Scientist: The target is a bacterial four helix bundle protein, possibly one domain of it: MNSQKIRNFKNLRIWQESIELVEEIYRITKKFPKEELYGIVNQIRRSAVSLPSNIAEGFVRYHNKEFRQFLFIALASSAEVETQLIVSSKLKYITKQKLDELSENIDKLNRMIMTLIKRL

The starting nanobody, numbered sequentially, is: EVQLVESGGGLVQPGGSLRLSCAASGGISSKNVMGWFRQAPGKEREFVAAIFLRYRDTAYADSVKGRFTISADNSKNTAYLQMNSLKPEDTAVYYCAKITSDRNTDWGQGTLVTVSS

All structures and binding effects here come from computation, not measurement.

Would the binder substitutions Arg54Ile + Tyr55Thr be a gain or a loss? In CDR2, Arg54 forms a salt bridge with target Glu82, while Tyr55 hydrogen-bonds to it and lies against Asp107 and Asn110.

Colleague: A large predicted loss. No reliable complex emerges, so neither substitution can be singled out.

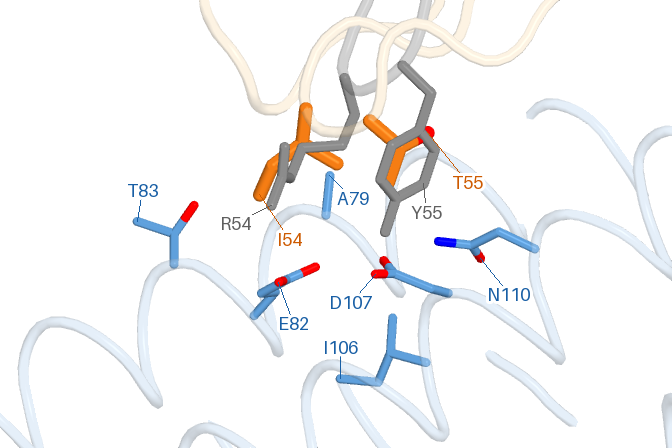
Arg54Ile + Tyr55Thr near Glu82, Asp107 and Asn110, with old side chains gray, new ones orange and target residues blue. Throughout, dashed lines are the polar contacts of just the one model drawn; the description keeps to bonds found in a majority of the models.

Scientist: Quick check on Ile99Leu + Arg103His in CDR3: gain, loss or wash? Ile99 touches target Phe72 and Ile73; Arg103 bonds to target Asn54 and Glu57 and rests on Phe70 and Ile73.

Colleague: Loss, predicted to be severe. The binder's placement becomes uncertain, leaving no contacts to explain it.

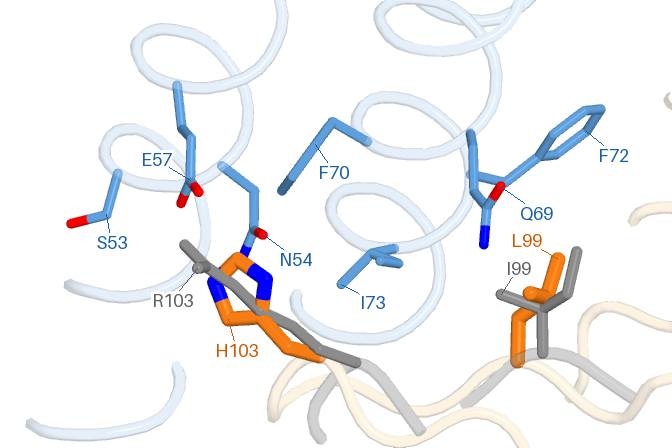
Ile99Leu + Arg103His near target Asn54, Glu57, Phe72 and Ile73.

Scientist: Should I worry about Phe52Leu + Thr105Val? Phe52 in CDR2 covers target Leu75, Ala79 and Asn110; Thr105 in CDR3 hydrogen-bonds to target Gln69.

Colleague: Yes, binding is predicted to worsen sharply, with no dependable pose. Losing either the ring or the hydroxyl could be responsible.

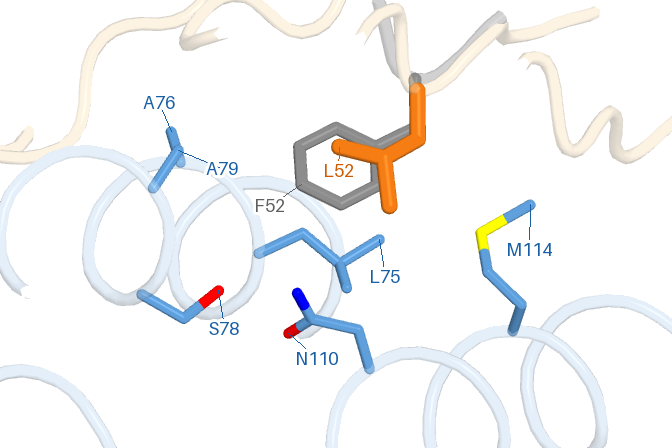
Phe52Leu near target Leu75, Ala79 and Asn110.

Scientist: Estimate the effect of Asn32Tyr + Thr58Ser + Ser101Gly + Arg103Gly. Asn32 in CDR1 has no stable contact, Thr58 grazes target Met114 and Lys118, Ser101 meets target Ala76 and Ser77, and Arg103 has the contacts just described.

Colleague: They likely improve binding, and all four carry forward. Gly101's backbone hydrogen-bonds to target Ser50 and Ser77, while Gly103 only brushes Ile73. Positions 32 and 58 gain no contacts. Glycine may let CDR3 approach the helices more closely, though no substitution is isolated.

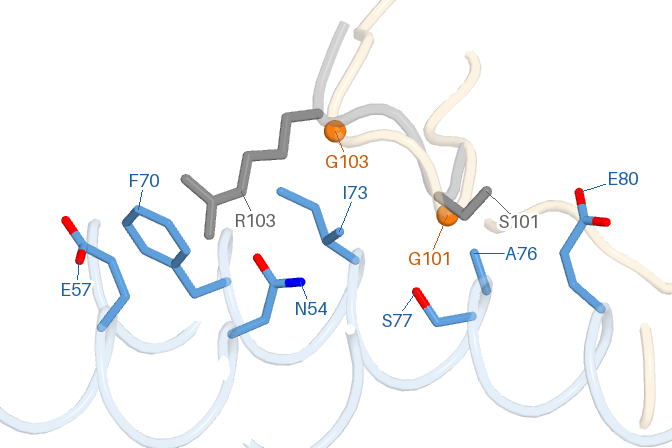
Ser101Gly + Arg103Gly near target Glu57, Ile73 and Ser77.

Scientist: Is Thr100Ser + Asn104Ser stronger or weaker than the best design so far? Thr100 skims target Ile73 and Ala76; Asn104 has no lasting contact.

Colleague: Neither; predicted binding is about equal, so the pair is not kept. Both serines remain peripheral, which probably explains the tolerance.

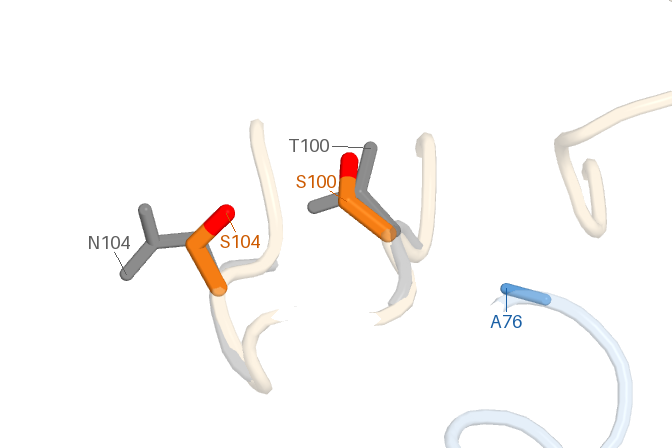
Thr100Ser + Asn104Ser near target Ala76.

Scientist: Is Ser58Trp + Gly103Val tighter or looser? Ser58 lightly touches target Met114 and Lys118, as Gly103 does Ile73.

Colleague: Far looser in the prediction, with no credible placement. Both add bulk, but the cause is unresolved.

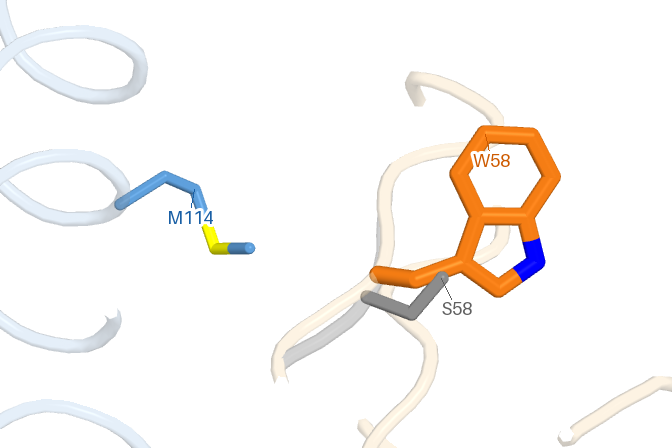
Ser58Trp near target Met114.

Scientist: Would Ile99Leu + Thr105Met be a gain or a loss? Ile99 still meets target Phe72 and Ile73, and Thr105 bonds to Gln69.

Colleague: A large computed loss, without a trustworthy complex. Leucine branches differently from isoleucine and methionine lacks threonine's hydroxyl, so either could disturb this patch.

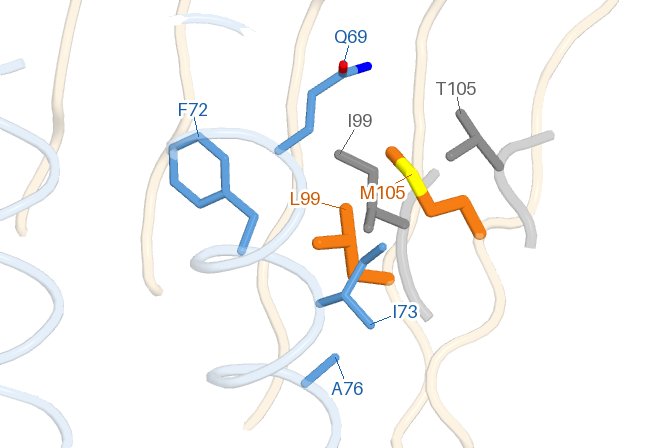
Ile99Leu + Thr105Met near target Gln69, Phe72 and Ile73.

Scientist: Lys31Ser + Phe52Leu: gain, loss or wash? Lys31 in CDR1 lies along target Ala79, Glu80 and Thr83, and Phe52 on Leu75, Ala79 and Asn110.

Colleague: A heavy predicted loss. Ser31 loses Thr83, and Leu52 retains only Leu75. Leucine may cover this surface less well than a flat ring.

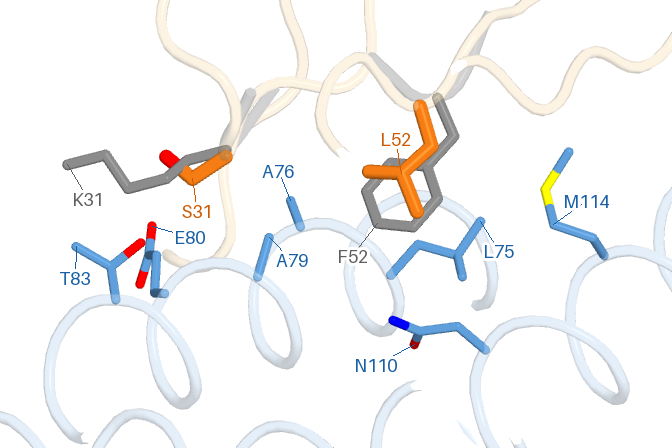
Lys31Ser + Phe52Leu near target Leu75, Ala79 and Thr83.

Scientist: Is Lys31Glu + Ala59Gly + Ile99Arg + Gly101Pro cause for concern? Lys31 and Ile99 sit as before, Ala59 grazes target Ile117 and Lys118, and Gly101 bonds to Ser50 and Ser77.

Colleague: Yes, predicted binding falls steeply and no pose is convincing. Possible causes include glutamate beside target Glu80, arginine against a hydrophobic patch, and proline's missing backbone NH.

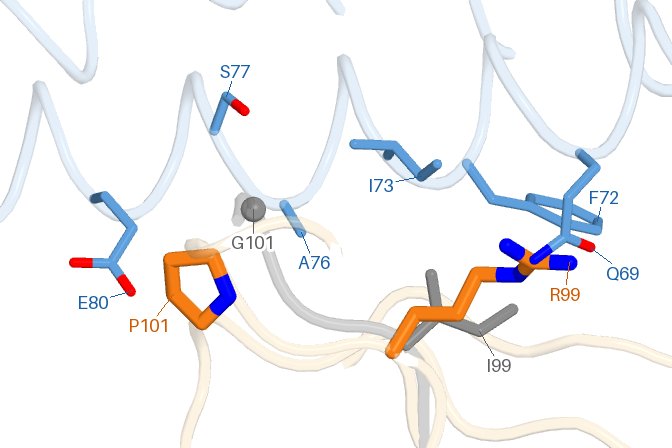
Ile99Arg + Gly101Pro laid onto the earlier design's pose, near target Phe72, Ile73 and Ser77.

Scientist: Does Lys31Gly + Phe52Ile improve, impair or maintain binding? Both original residues touch target Ala79, with Lys31 reaching Glu80 and Phe52 reaching Leu75.

Colleague: It likely impairs it greatly. Gly31 makes only glancing contact, and Ile52 meets target Leu75 and Met114 but loses Ala79 and Asn110. That again suggests hydrophobicity alone cannot replace the ring.

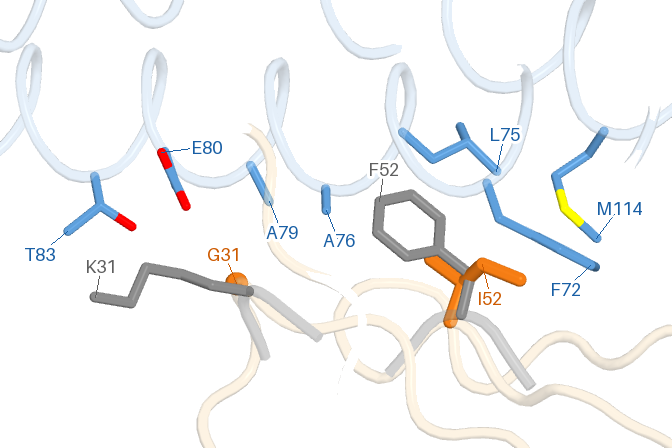
Lys31Gly + Phe52Ile near target Leu75, Ala79 and Met114.

Scientist: Is Tyr55Asn + Thr100Ser a stronger or weaker binder? Tyr55 now lies against and hydrogen-bonds to target Asp107 and Asn110; Thr100 skims Ile73 and Ala76.

Colleague: Stronger, as modelled, and both carry forward. Asn55 only brushes Asp107, Ser100 stays marginal, and binder Val33 picks up target Leu75. Thr100Ser appeared in a neutral pair earlier, which hints at Asn55, but the contacts don't clearly explain the gain.

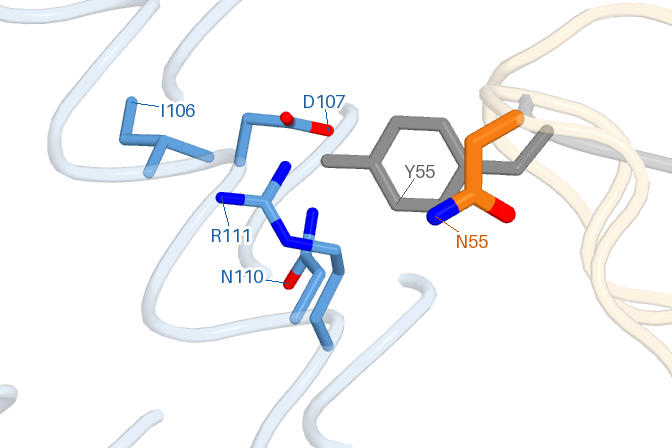
Tyr55Asn near target Asp107 and Asn110.

Scientist: Tighter or looser with Phe52Leu + Arg54Glu + Ser100Lys + Gly101Ser? Phe52 and Ser100 sit as before, Arg54 pairs with target Glu82, and Gly101's backbone bonds to Ser77.

Colleague: Much looser, by prediction. Glu54 bonds to target Asn110 but sits near Glu82 and Asp107, probably causing repulsion. Leu52 loses Ala79, Lys100 hardly engages, and Ser101 trades the backbone bond for a bond to target Glu80.

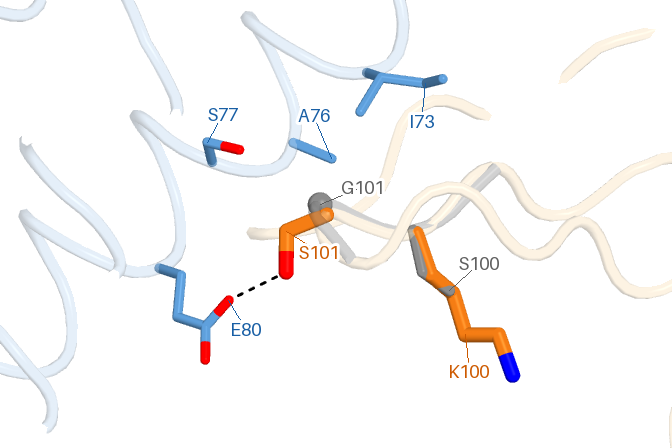
Ser100Lys + Gly101Ser near target Ala76, Ser77 and Glu80.

Scientist: Would Arg54Leu + Gly101Thr be a gain or a loss? The original residues bond to target Glu82 and Ser77, respectively.

Colleague: A large predicted loss. Both bonds disappear; Leu54 rests on target Ala79, and Thr101 on Ala76 and Glu80. A side chain at 101 may hold the backbone away from the helix.

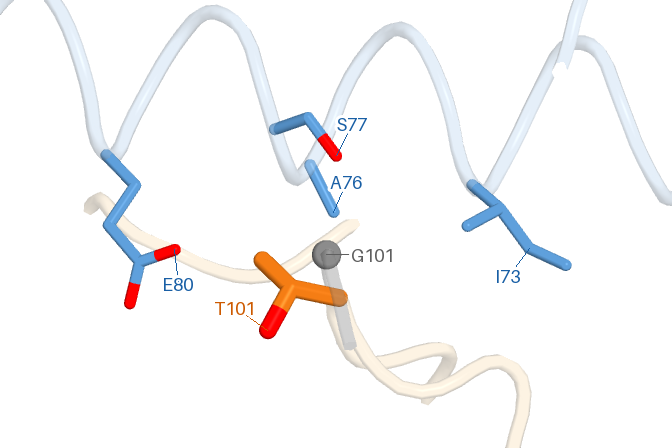
Gly101Thr near target Ala76, Ser77 and Glu80.

Scientist: Gain, loss or wash for Phe52Tyr + Gly101Asn? Phe52 covers target Leu75, Ala79 and Asn110, and Gly101 bonds to Ser77.

Colleague: A predicted loss. Tyr52 keeps that packing and adds hydrogen bonds to target Ser78, Asn110 and the Leu75 backbone. Asn101 touches Ala76, Ser77 and Glu80 without the backbone bond. Position 101 looks the likelier problem, although burying tyrosine's hydroxyl could also cost something.

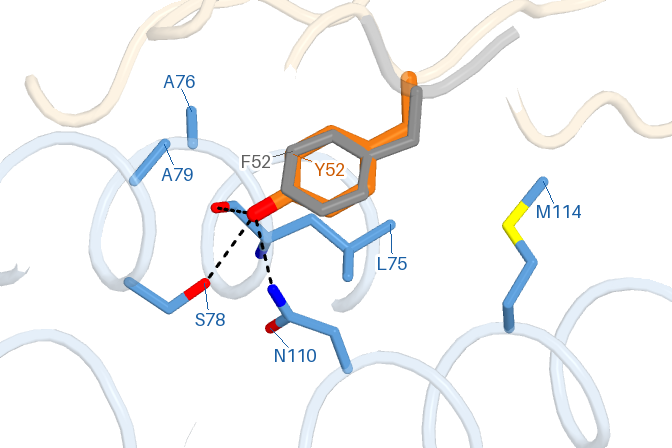
Phe52Tyr near target Leu75, Ser78 and Asn110.

Scientist: Need I worry about Arg54Lys + Gly101Asp, replacing the partners of target Glu82 and Ser77?

Colleague: Yes, computed binding is far worse, and the pose is unreliable. Lysine preserves the charge, whereas aspartate would bring bulk and negative charge near target Glu80, making it the likelier cause.

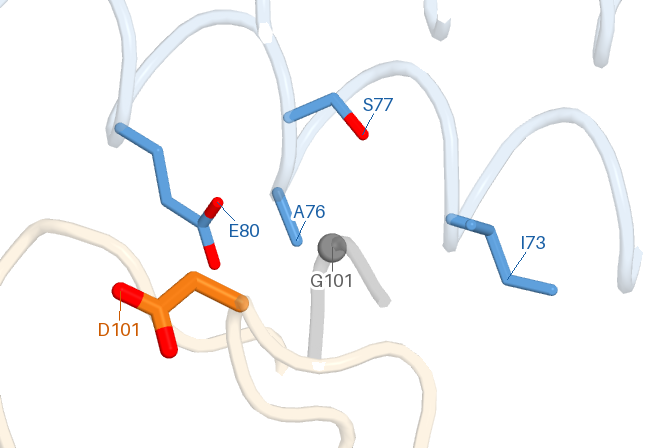
Gly101Asp laid onto the earlier design's pose, near target Ser77 and Glu80.

Scientist: What is your estimate for Lys31Ile + Arg54Pro? Lys31 touches target Ala79 and Glu80, and Arg54 has its Glu82 salt bridge.

Colleague: It likely improves binding, and both carry forward. Ile31 has no persistent contact and Pro54 only grazes Ala79. However, binder Tyr32 now lies against Ala79 and Glu80 and hydrogen-bonds to target Thr83. The loops may have rearranged to let that ring in, and the salt bridge appears dispensable here.

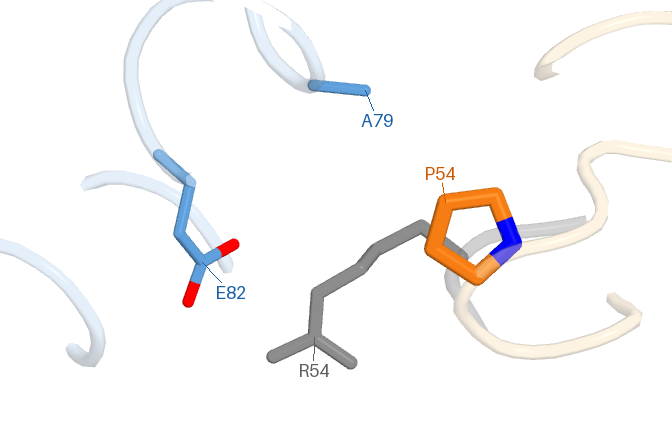
Arg54Pro near target Ala79 and Glu82.

Scientist: Is Ser58Phe + Ser100Ala stronger or weaker? Ser58 brushes target Met114 and Lys118, and Ser100 brushes Ile73 and Ala76.

Colleague: Weaker in the prediction. Both replacements make the same faint contacts, so these don't explain the drop.

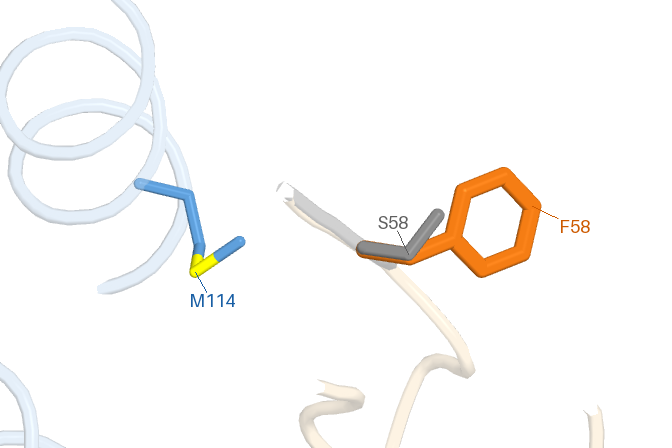
Ser58Phe near target Met114.

Scientist: Which design is best overall?

Colleague: The one carrying Lys31Ile + Asn32Tyr + Arg54Pro + Tyr55Asn + Thr58Ser + Thr100Ser + Ser101Gly + Arg103Gly. It has a confidently modelled interface and is predicted to bind far better than the start: EVQLVESGGGLVQPGGSLRLSCAASGGISSIYVMGWFRQAPGKEREFVAAIFLPNRDSAYADSVKGRFTISADNSKNTAYLQMNSLKPEDTAVYYCAKISGDGNTDWGQGTLVTVSS

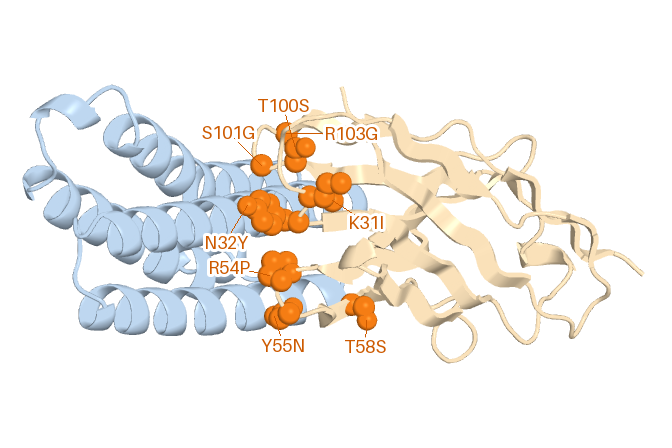
The final complex, with the target pale blue, the binder pale orange and side chains differing from the start as orange spheres.

Scientist: What does this target want from a binder?

Colleague: The predictions favor hydrophobic cover around target Phe72, supplied by binder Val33, Phe47, Ala50 and Ile99. They also favor aromatic rings along that helix: Phe52 over Leu75 and Ala79, and Tyr32 over Ala76, Ala79 and Glu80, its hydroxyl reaching Thr83. Glycine suits position 101, with its backbone bonding to target Ser50 and Ser77. Polar contacts complete the interface: binder Glu44 with target Lys65, Asp57 with Lys118, and Thr105 with Gln69.

The predictions argue against aliphatic residues at 52, side chains at 101, large rings at 58, replacing Ile99 or Thr105, and acids near target Glu80, Glu82 or Asp107. These lessons are inferences, since every trial combines substitutions. Polar contacts need not all be preserved: the best design gives up those of Arg54, Tyr55 and Arg103.